Mutating a nanobody against a ribbon-helix-helix protein

The target is a ribbon-helix-helix domain-containing protein from Pseudomonadota.

Target sequence: MNSKKTTGDLNQINNRKRSVVISGHRTSVSLEQVFWDQLIVLAKEKDLSINQLITKIDKNRVGGLSSAIRVFIVLELLKEK

Starting nanobody, numbered sequentially rather than by an antibody scheme: EVQLVESGGGLVQPGGSLRLSCAASGFTGDDFYDSWVRQAPGKGLEWVATISGGGDYIDYVDSVKGRFTISRDNAKKSLYLQMNSLRAEDTAVYYCAKAPSSYSGVLRVYRGQGTLVTVSS

Predicted complex (target, then binder):
Amino acid sequence: MNSKKTTGDLNQINNRKRSVVISGHRTSVSLEQVFWDQLIVLAKEKDLSINQLITKIDKNRVGGLSSAIRVFIVLELLKEK
Amino acid sequence: EVQLVESGGGLVQPGGSLRLSCAASGFTGDDFYDSWVRQAPGKGLEWVATISGGGDYIDYVDSVKGRFTISRDNAKKSLYLQMNSLRAEDTAVYYCAKAPSSYSGVLRVYRGQGTLVTVSS
Repeated sequence: MNSKKTTGDLNQINNRKRSVVISGHRTSVSLEQVFWDQLIVLAKEKDLSINQLITKIDKNRVGGLSSAIRVFIVLELLKEK
Repeated sequence: EVQLVESGGGLVQPGGSLRLSCAASGFTGDDFYDSWVRQAPGKGLEWVATISGGGDYIDYVDSVKGRFTISRDNAKKSLYLQMNSLRAEDTAVYYCAKAPSSYSGVLRVYRGQGTLVTVSS
């Protein structure tokens, strides 16, 4: 029987929209799960909530918020090794 | 074993151009965000540009917009940075970086050895 590949099978690896609160305003970010998971790890290491960390990233934002978060994660991981 | 090797750096006068290349080996597939980052003498790392695996997402730090162009060739496993209208403040060691964009459980970012760009009269 022909198997159909659906977009549902890719939800874990695809870009996902998530709601966050920045300076009292709700907004959304679209991040791949791998980046979101790493953002959680970095927030814990810095003793911050996810919203607090994203707020700090937003203060120095370059481009869109999702882009700035990916840049932040890449730069932080490059420093750690 | 994965490897990233940057090349194309050198000494150039202000207003000049350089094209940087990054050759990747040992990586599987194209699901990576590829970036150029740079480090000026005595400074921290600064992000320069990023391109997605499909090329459908490209972004730059404001200070290089309109002057630098990032591109990638997945068949050749290569990343490029065309740098035009170079300024003294662009002087830095330039590194290419790869970060997986698909779920893998552990995010690892890879970086090469860097290539030096010096912009001076």

Every structure and every change in binding here is a prediction, not a measurement.

The first candidate puts D59F into CDR2, and predicted binding is far weaker than for the starting design, which remains our reference. The binder's Asp59 forms a hydrogen bond with Ser67, on a helix of the target. Phenylalanine cannot make that bond and needs much more room, and either could explain the loss. The mutant cannot be placed reliably on the target, so its own contacts are unknown.

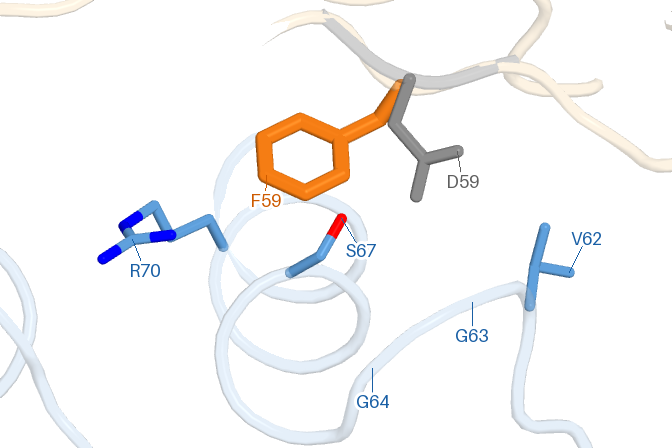
D59F overlaid on the reference pose near target Val62, Gly63, Gly64, Ser67 and Arg70, with the old side chain gray, the new one orange and target residues blue. Here and below, any dashes link polar atoms that lie close in one sampled model; a bond that most other predictions lack is treated as absent in the text.

With Y33D, in CDR1, predicted affinity decreases sharply. The binder's Tyr33 hydrogen-bonds to target Glu32 and rests against Glu32, Phe35 and Arg70, whereas the mutant has no dependable binding mode. Aspartate probably costs twice, by removing the broad ring and by bringing a negative charge close to a glutamate.

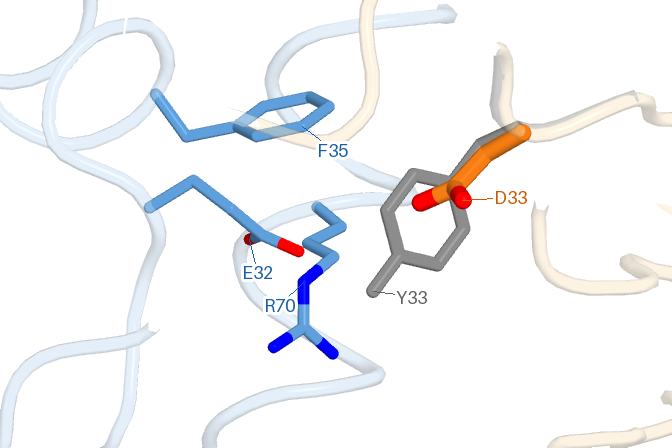
Y33D superimposed on the reference pose, with target Glu32, Phe35 and Arg70.

D30I, also in CDR1, gives stronger predicted binding and becomes the reference. Neither aspartate nor isoleucine keeps a consistent contact with the target here, so the effect looks indirect. The nanobody shifts, bringing its Phe32 against target Glu32, Val34 and Phe35, while its Tyr103 leaves target Gln33. Burying that phenyl ring on a partly hydrophobic patch may be worth more than the contact given up.

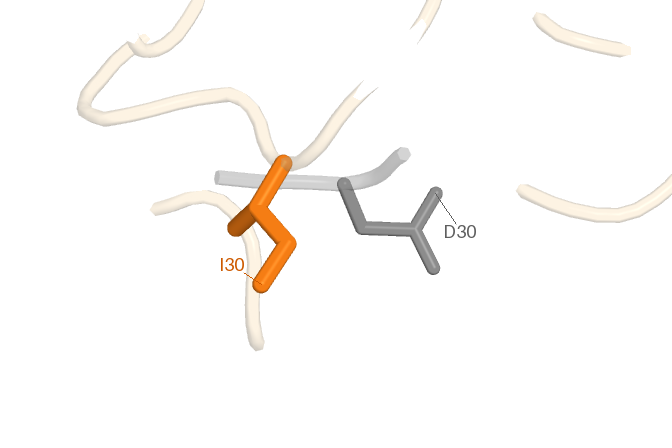
D30I, with no target residue near enough to draw.

Adding a methyl group to CDR2 with G53A makes predicted binding much weaker. The binder's Gly53 has no lasting contact with the target, and the mutant's placement is uncertain, so contacts do not explain this. Glycine allows backbone angles that are costly for other residues, and the loop may depend on that freedom.

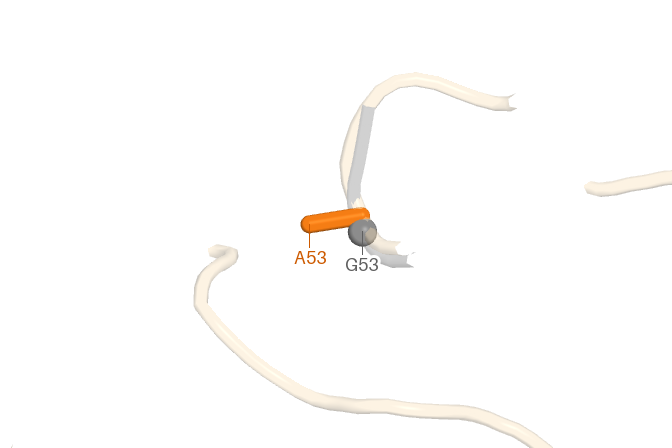
G53A overlaid on the reference pose, with no target residue in drawing range.

The next candidate carries T50P, in CDR2, and shows a large decrease in predicted affinity. The binder's Thr50 only grazes target Val71, and proline makes no steady contact. The pose also moves, and binder Phe32 comes away from target Glu32 and Phe35. Proline restricts the backbone and lacks an amide hydrogen, so a distorted binding face seems a likelier cause than the loss of so light a touch.

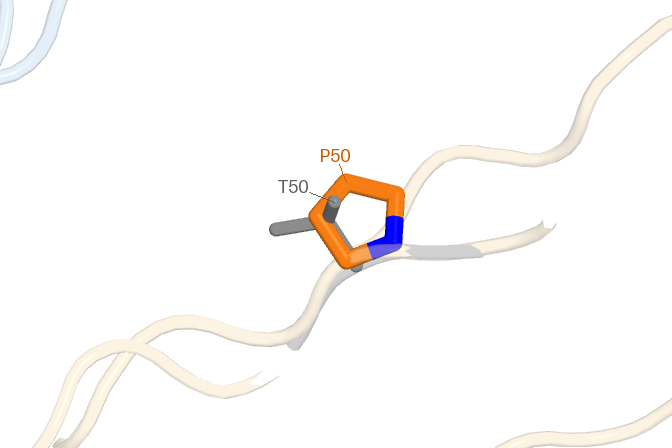
T50P, with the earlier binder laid onto the new pose and no target residue close enough to show.

Y33F removes just the hydroxyl from the binder's Tyr33, and predicted binding is far weaker. In the current reference this tyrosine hydrogen-bonds to both Glu32 and Arg70 of the target, besides lying against them and Phe35. Phenylalanine keeps the ring but yields no trustworthy complex. Taken with Y33D, this suggests that the site needs both ring and hydroxyl, a combination well suited to a hydrophobic surface bordered by charges.

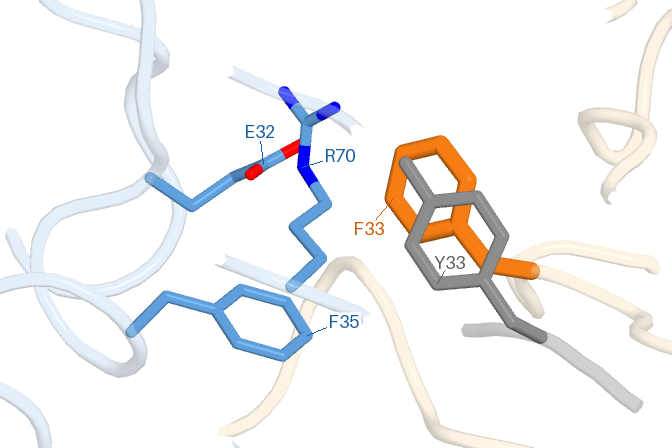
Y33F beside target Glu32, Phe35 and Arg70.

In CDR3, G105F decreases predicted affinity. The binder's Gly105 brushes target Val34, and the much larger phenylalanine manages only glancing contact with Val34 and Asp37. Elsewhere, binder Tyr57 settles against target Ser67, but binder Tyr33 loses its hydrogen bond to target Glu32. The new ring apparently buries too little to make up for that disturbance.

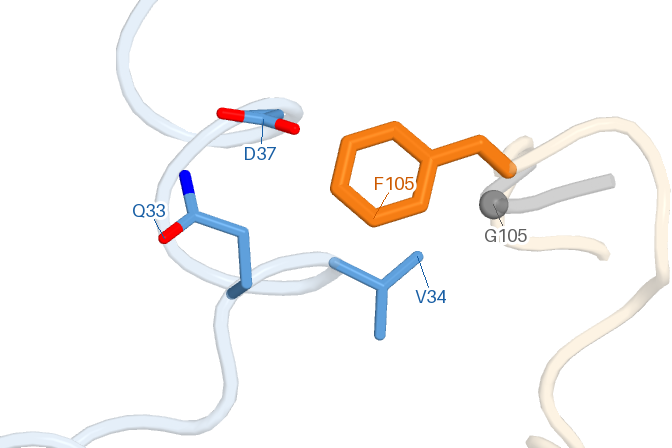
G105F with target Gln33, Val34 and Asp37.

Further along CDR3, V109S weakens predicted binding greatly. The binder's Val109 sits against Val74, Leu77 and Leu78, a hydrophobic stretch of target helix. Serine is smaller and polar, and would presumably cover this patch poorly while giving up favorable interactions with water. No convincing pose emerges for the mutant.

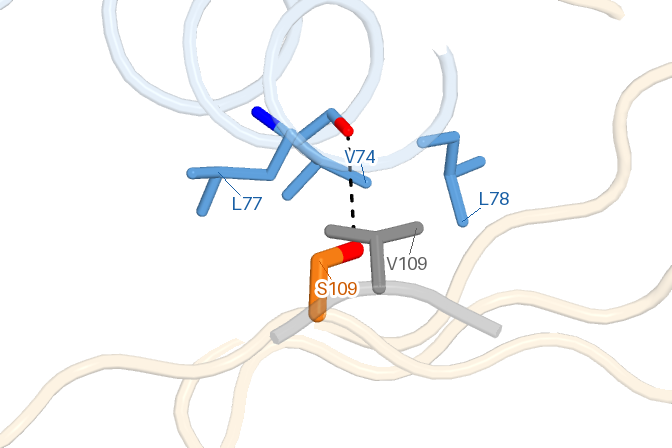
V109S with target Val74, Leu77 and Leu78.

F32W enlarges an aromatic side chain in CDR1, and predicted affinity decreases steeply. In the reference, still the D30I design, Phe32 lies against target Glu32, Val34 and Phe35. The indole may be too bulky for that space, although without a reliable model of the mutant complex we cannot point to a particular clash.

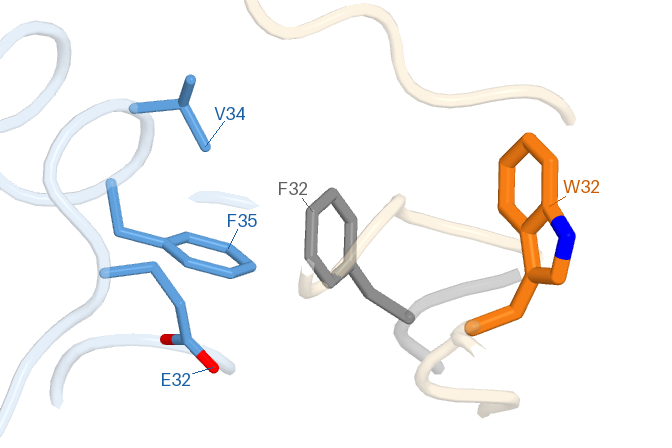
F32W with target Glu32, Val34 and Phe35.

With P100V, in CDR3, predicted affinity increases, and the reference is now D30I/P100V. Position 100 has no persistent target contact before or after. The differences lie elsewhere: binder Ile30 now reaches target Ile13, while framework Trp47 loses contact with target Leu75. Releasing the proline's constraint may let the loops settle more favorably, but the contacts alone do not establish why.

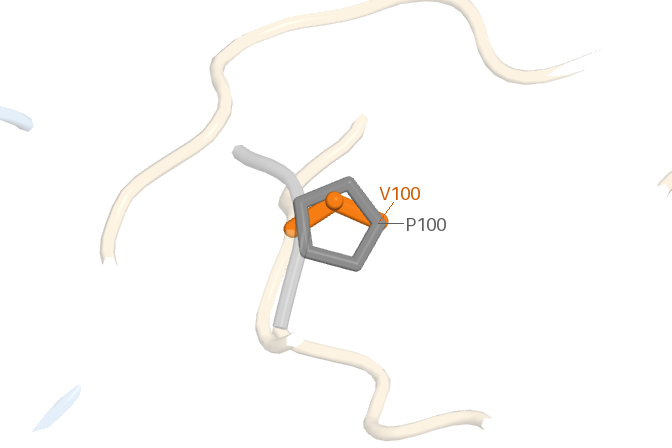
P100V, with the earlier binder superimposed on the new pose and no target residue near enough to draw.

L107H, in the same loop, leaves predicted binding much weaker than that of the new reference. The binder's Leu107 nestles among target Val34, Phe35, Gln38 and Leu77, bridging two helical segments. The histidine mutant cannot be positioned with confidence. Its polar ring is probably a poor match for a mostly nonpolar recess.

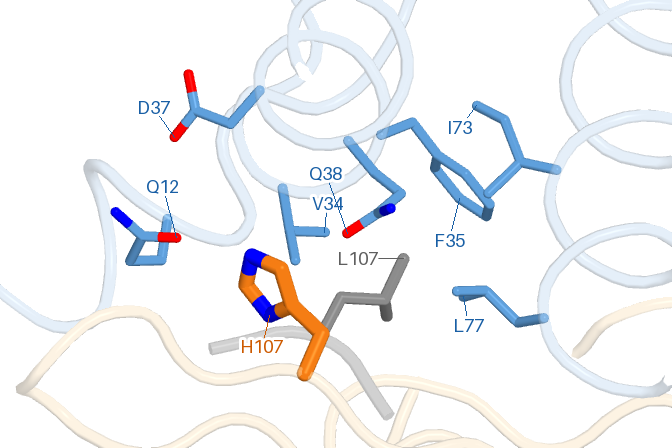
L107H among target Gln12, Val34, Phe35, Asp37, Gln38, Ile73 and Leu77.

Another candidate at this position, L107Y, also brings a large decrease in predicted affinity. Again no credible arrangement replaces the leucine's contacts. Tyrosine offers plenty of nonpolar surface, so shape may matter as well as polarity: both replacements are flat rings bearing polar atoms, where the site appears to prefer a branched aliphatic side chain.

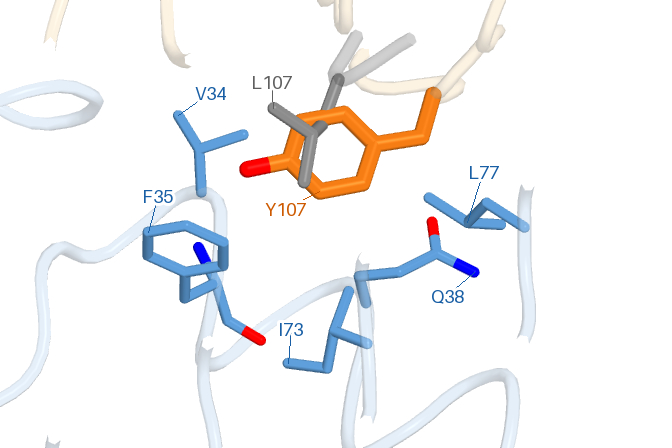
L107Y among target Val34, Phe35, Gln38, Ile73 and Leu77.

F32L/A99I changes CDR1 and CDR3 together, and predicted binding is stronger, so both mutations join the reference. Beforehand, binder Phe32 contacts target Ile13, Glu32, Val34 and Phe35, and leucine keeps only Ile13. Meanwhile binder Ala99, which scarcely reaches target Phe35, becomes an isoleucine seated against Phe35 and Val74. Binder Ser101 also gains contact with target Val34. One reading is that CDR3 takes over hydrophobic surface that CDR1 vacates, but neither mutation is tested alone, so the gain belongs to the pair.

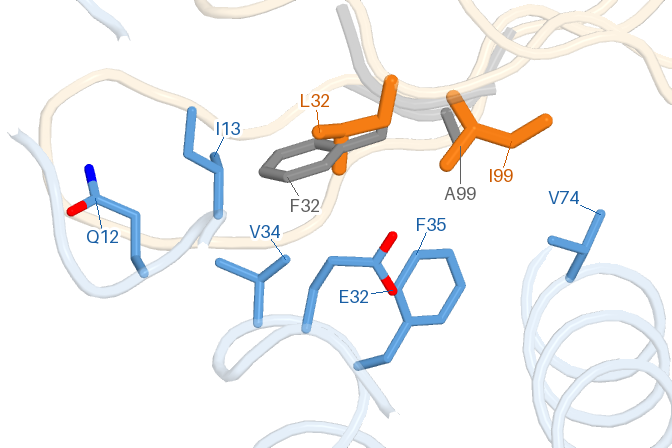
F32L/A99I with target Gln12, Ile13, Glu32, Val34, Phe35 and Val74.

D31E, in CDR1, leaves predicted affinity essentially unchanged and is not carried forward. Neither acidic side chain engages the target consistently, and the charge is conserved. The backbone hydrogen bond between binder Val109 and target Lys81 disappears without evident cost, which suggests that it contributes little.

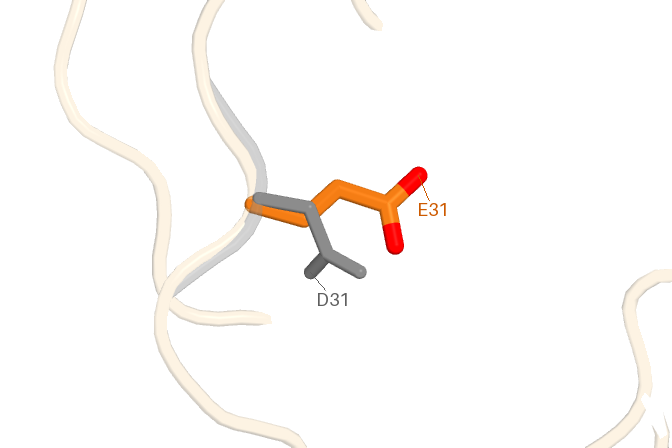
D31E, with no target residue close enough to show.

Introducing two tyrosines into CDR3 with I99Y/V109Y makes predicted binding far weaker. In the reference, Ile99 contacts target Phe35 and Val74, while Val109 contacts target Val74, Leu77 and Leu78 and has the backbone bond to Lys81. The double mutant has no well-defined pose. Two large rings may overcrowd the surface around Val74, though this candidate cannot separate their effects.

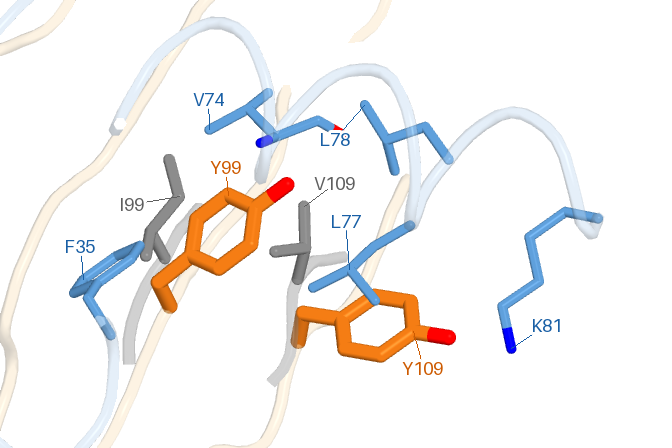
I99Y/V109Y with target Phe35, Val74, Leu77, Leu78 and Lys81.

After V106R, in CDR3, predicted binding is about the same, and the reference keeps its valine. Both side chains merely skim target Val34. That so large a change in size and charge passes unnoticed suggests that this position faces mostly solvent, unlike its neighbor Leu107.

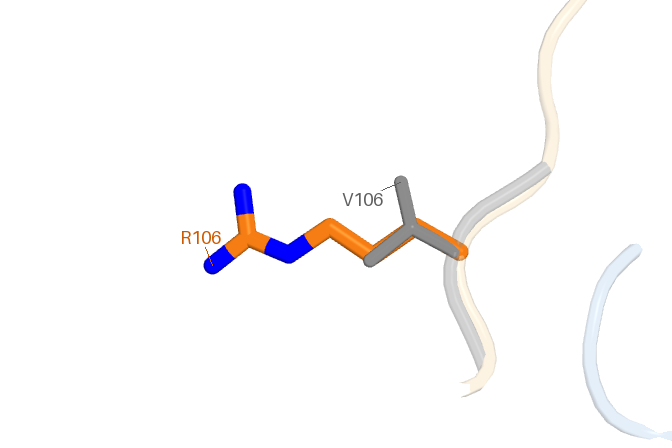
V106R, with no target residue in drawing range.

V109Y on its own decreases predicted affinity greatly and is set aside. Tyrosine retains the contact with target Leu77 but loses Val74, Leu78 and the backbone bond to Lys81. Binder Leu107 also parts from target Leu77, and binder Leu32 trades target Ile13 for Phe35. This mutation is therefore enough for a large loss without I99Y. Since serine fares badly too, the position seems to need a side chain that is both compact and hydrophobic.

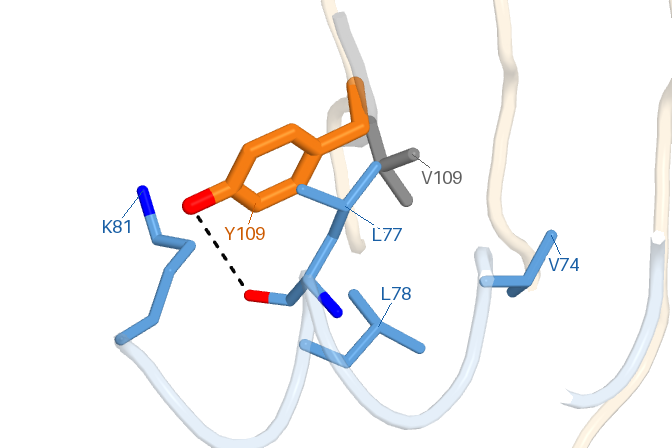
V109Y with target Val74, Leu77, Leu78 and Lys81.

The best design overall is D30I/F32L/A99I/P100V. Its predicted binding is far stronger than that of the starting nanobody, and its interface is modelled with moderate confidence.

Final sequence: EVQLVESGGGLVQPGGSLRLSCAASGFTGIDLYDSWVRQAPGKGLEWVATISGGGDYIDYVDSVKGRFTISRDNAKKSLYLQMNSLRAEDTAVYYCAKIVSSYSGVLRVYRGQGTLVTVSS

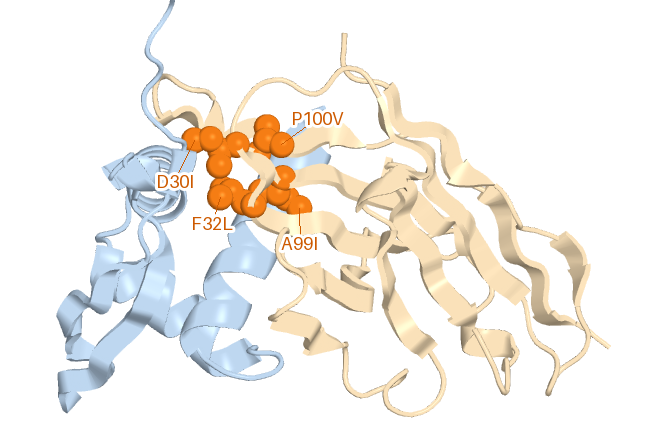
The whole final complex, with the target pale blue, the binder pale orange and the side chains changed by D30I/F32L/A99I/P100V as orange spheres.

Against this target, the predictions favor a binder that covers the hydrophobic faces of the helices with aliphatic side chains. In CDR3, that means Ile99 against target Phe35 and Val74, Leu107 among Val34, Phe35, Gln38 and Leu77, and Val109 against Val74, Leu77 and Leu78. In CDR1, Ile30 and Leu32 cover target Ile13, with Leu32 and Ile99 supported only as a pair. Valine is preferred to proline at binder position 100, apparently for indirect reasons. The framework extends the interface, with Val37, Leu45 and Arg111 on target Leu78 and Trp47 on target Val71, though these positions are untested.

The favored polar features are a tyrosine at binder position 33, whose ring meets target Phe35 and Arg70 and which hydrogen-bonds to target Glu32, and aspartate over phenylalanine at position 59, near where binder Tyr57 bonds to target Ser67. The predictions argue against histidine or tyrosine at binder position 107, serine or tyrosine at 109, tryptophan at 32 and proline at 50. They also favor keeping Gly53 and Gly105, even though neither makes much contact with the target.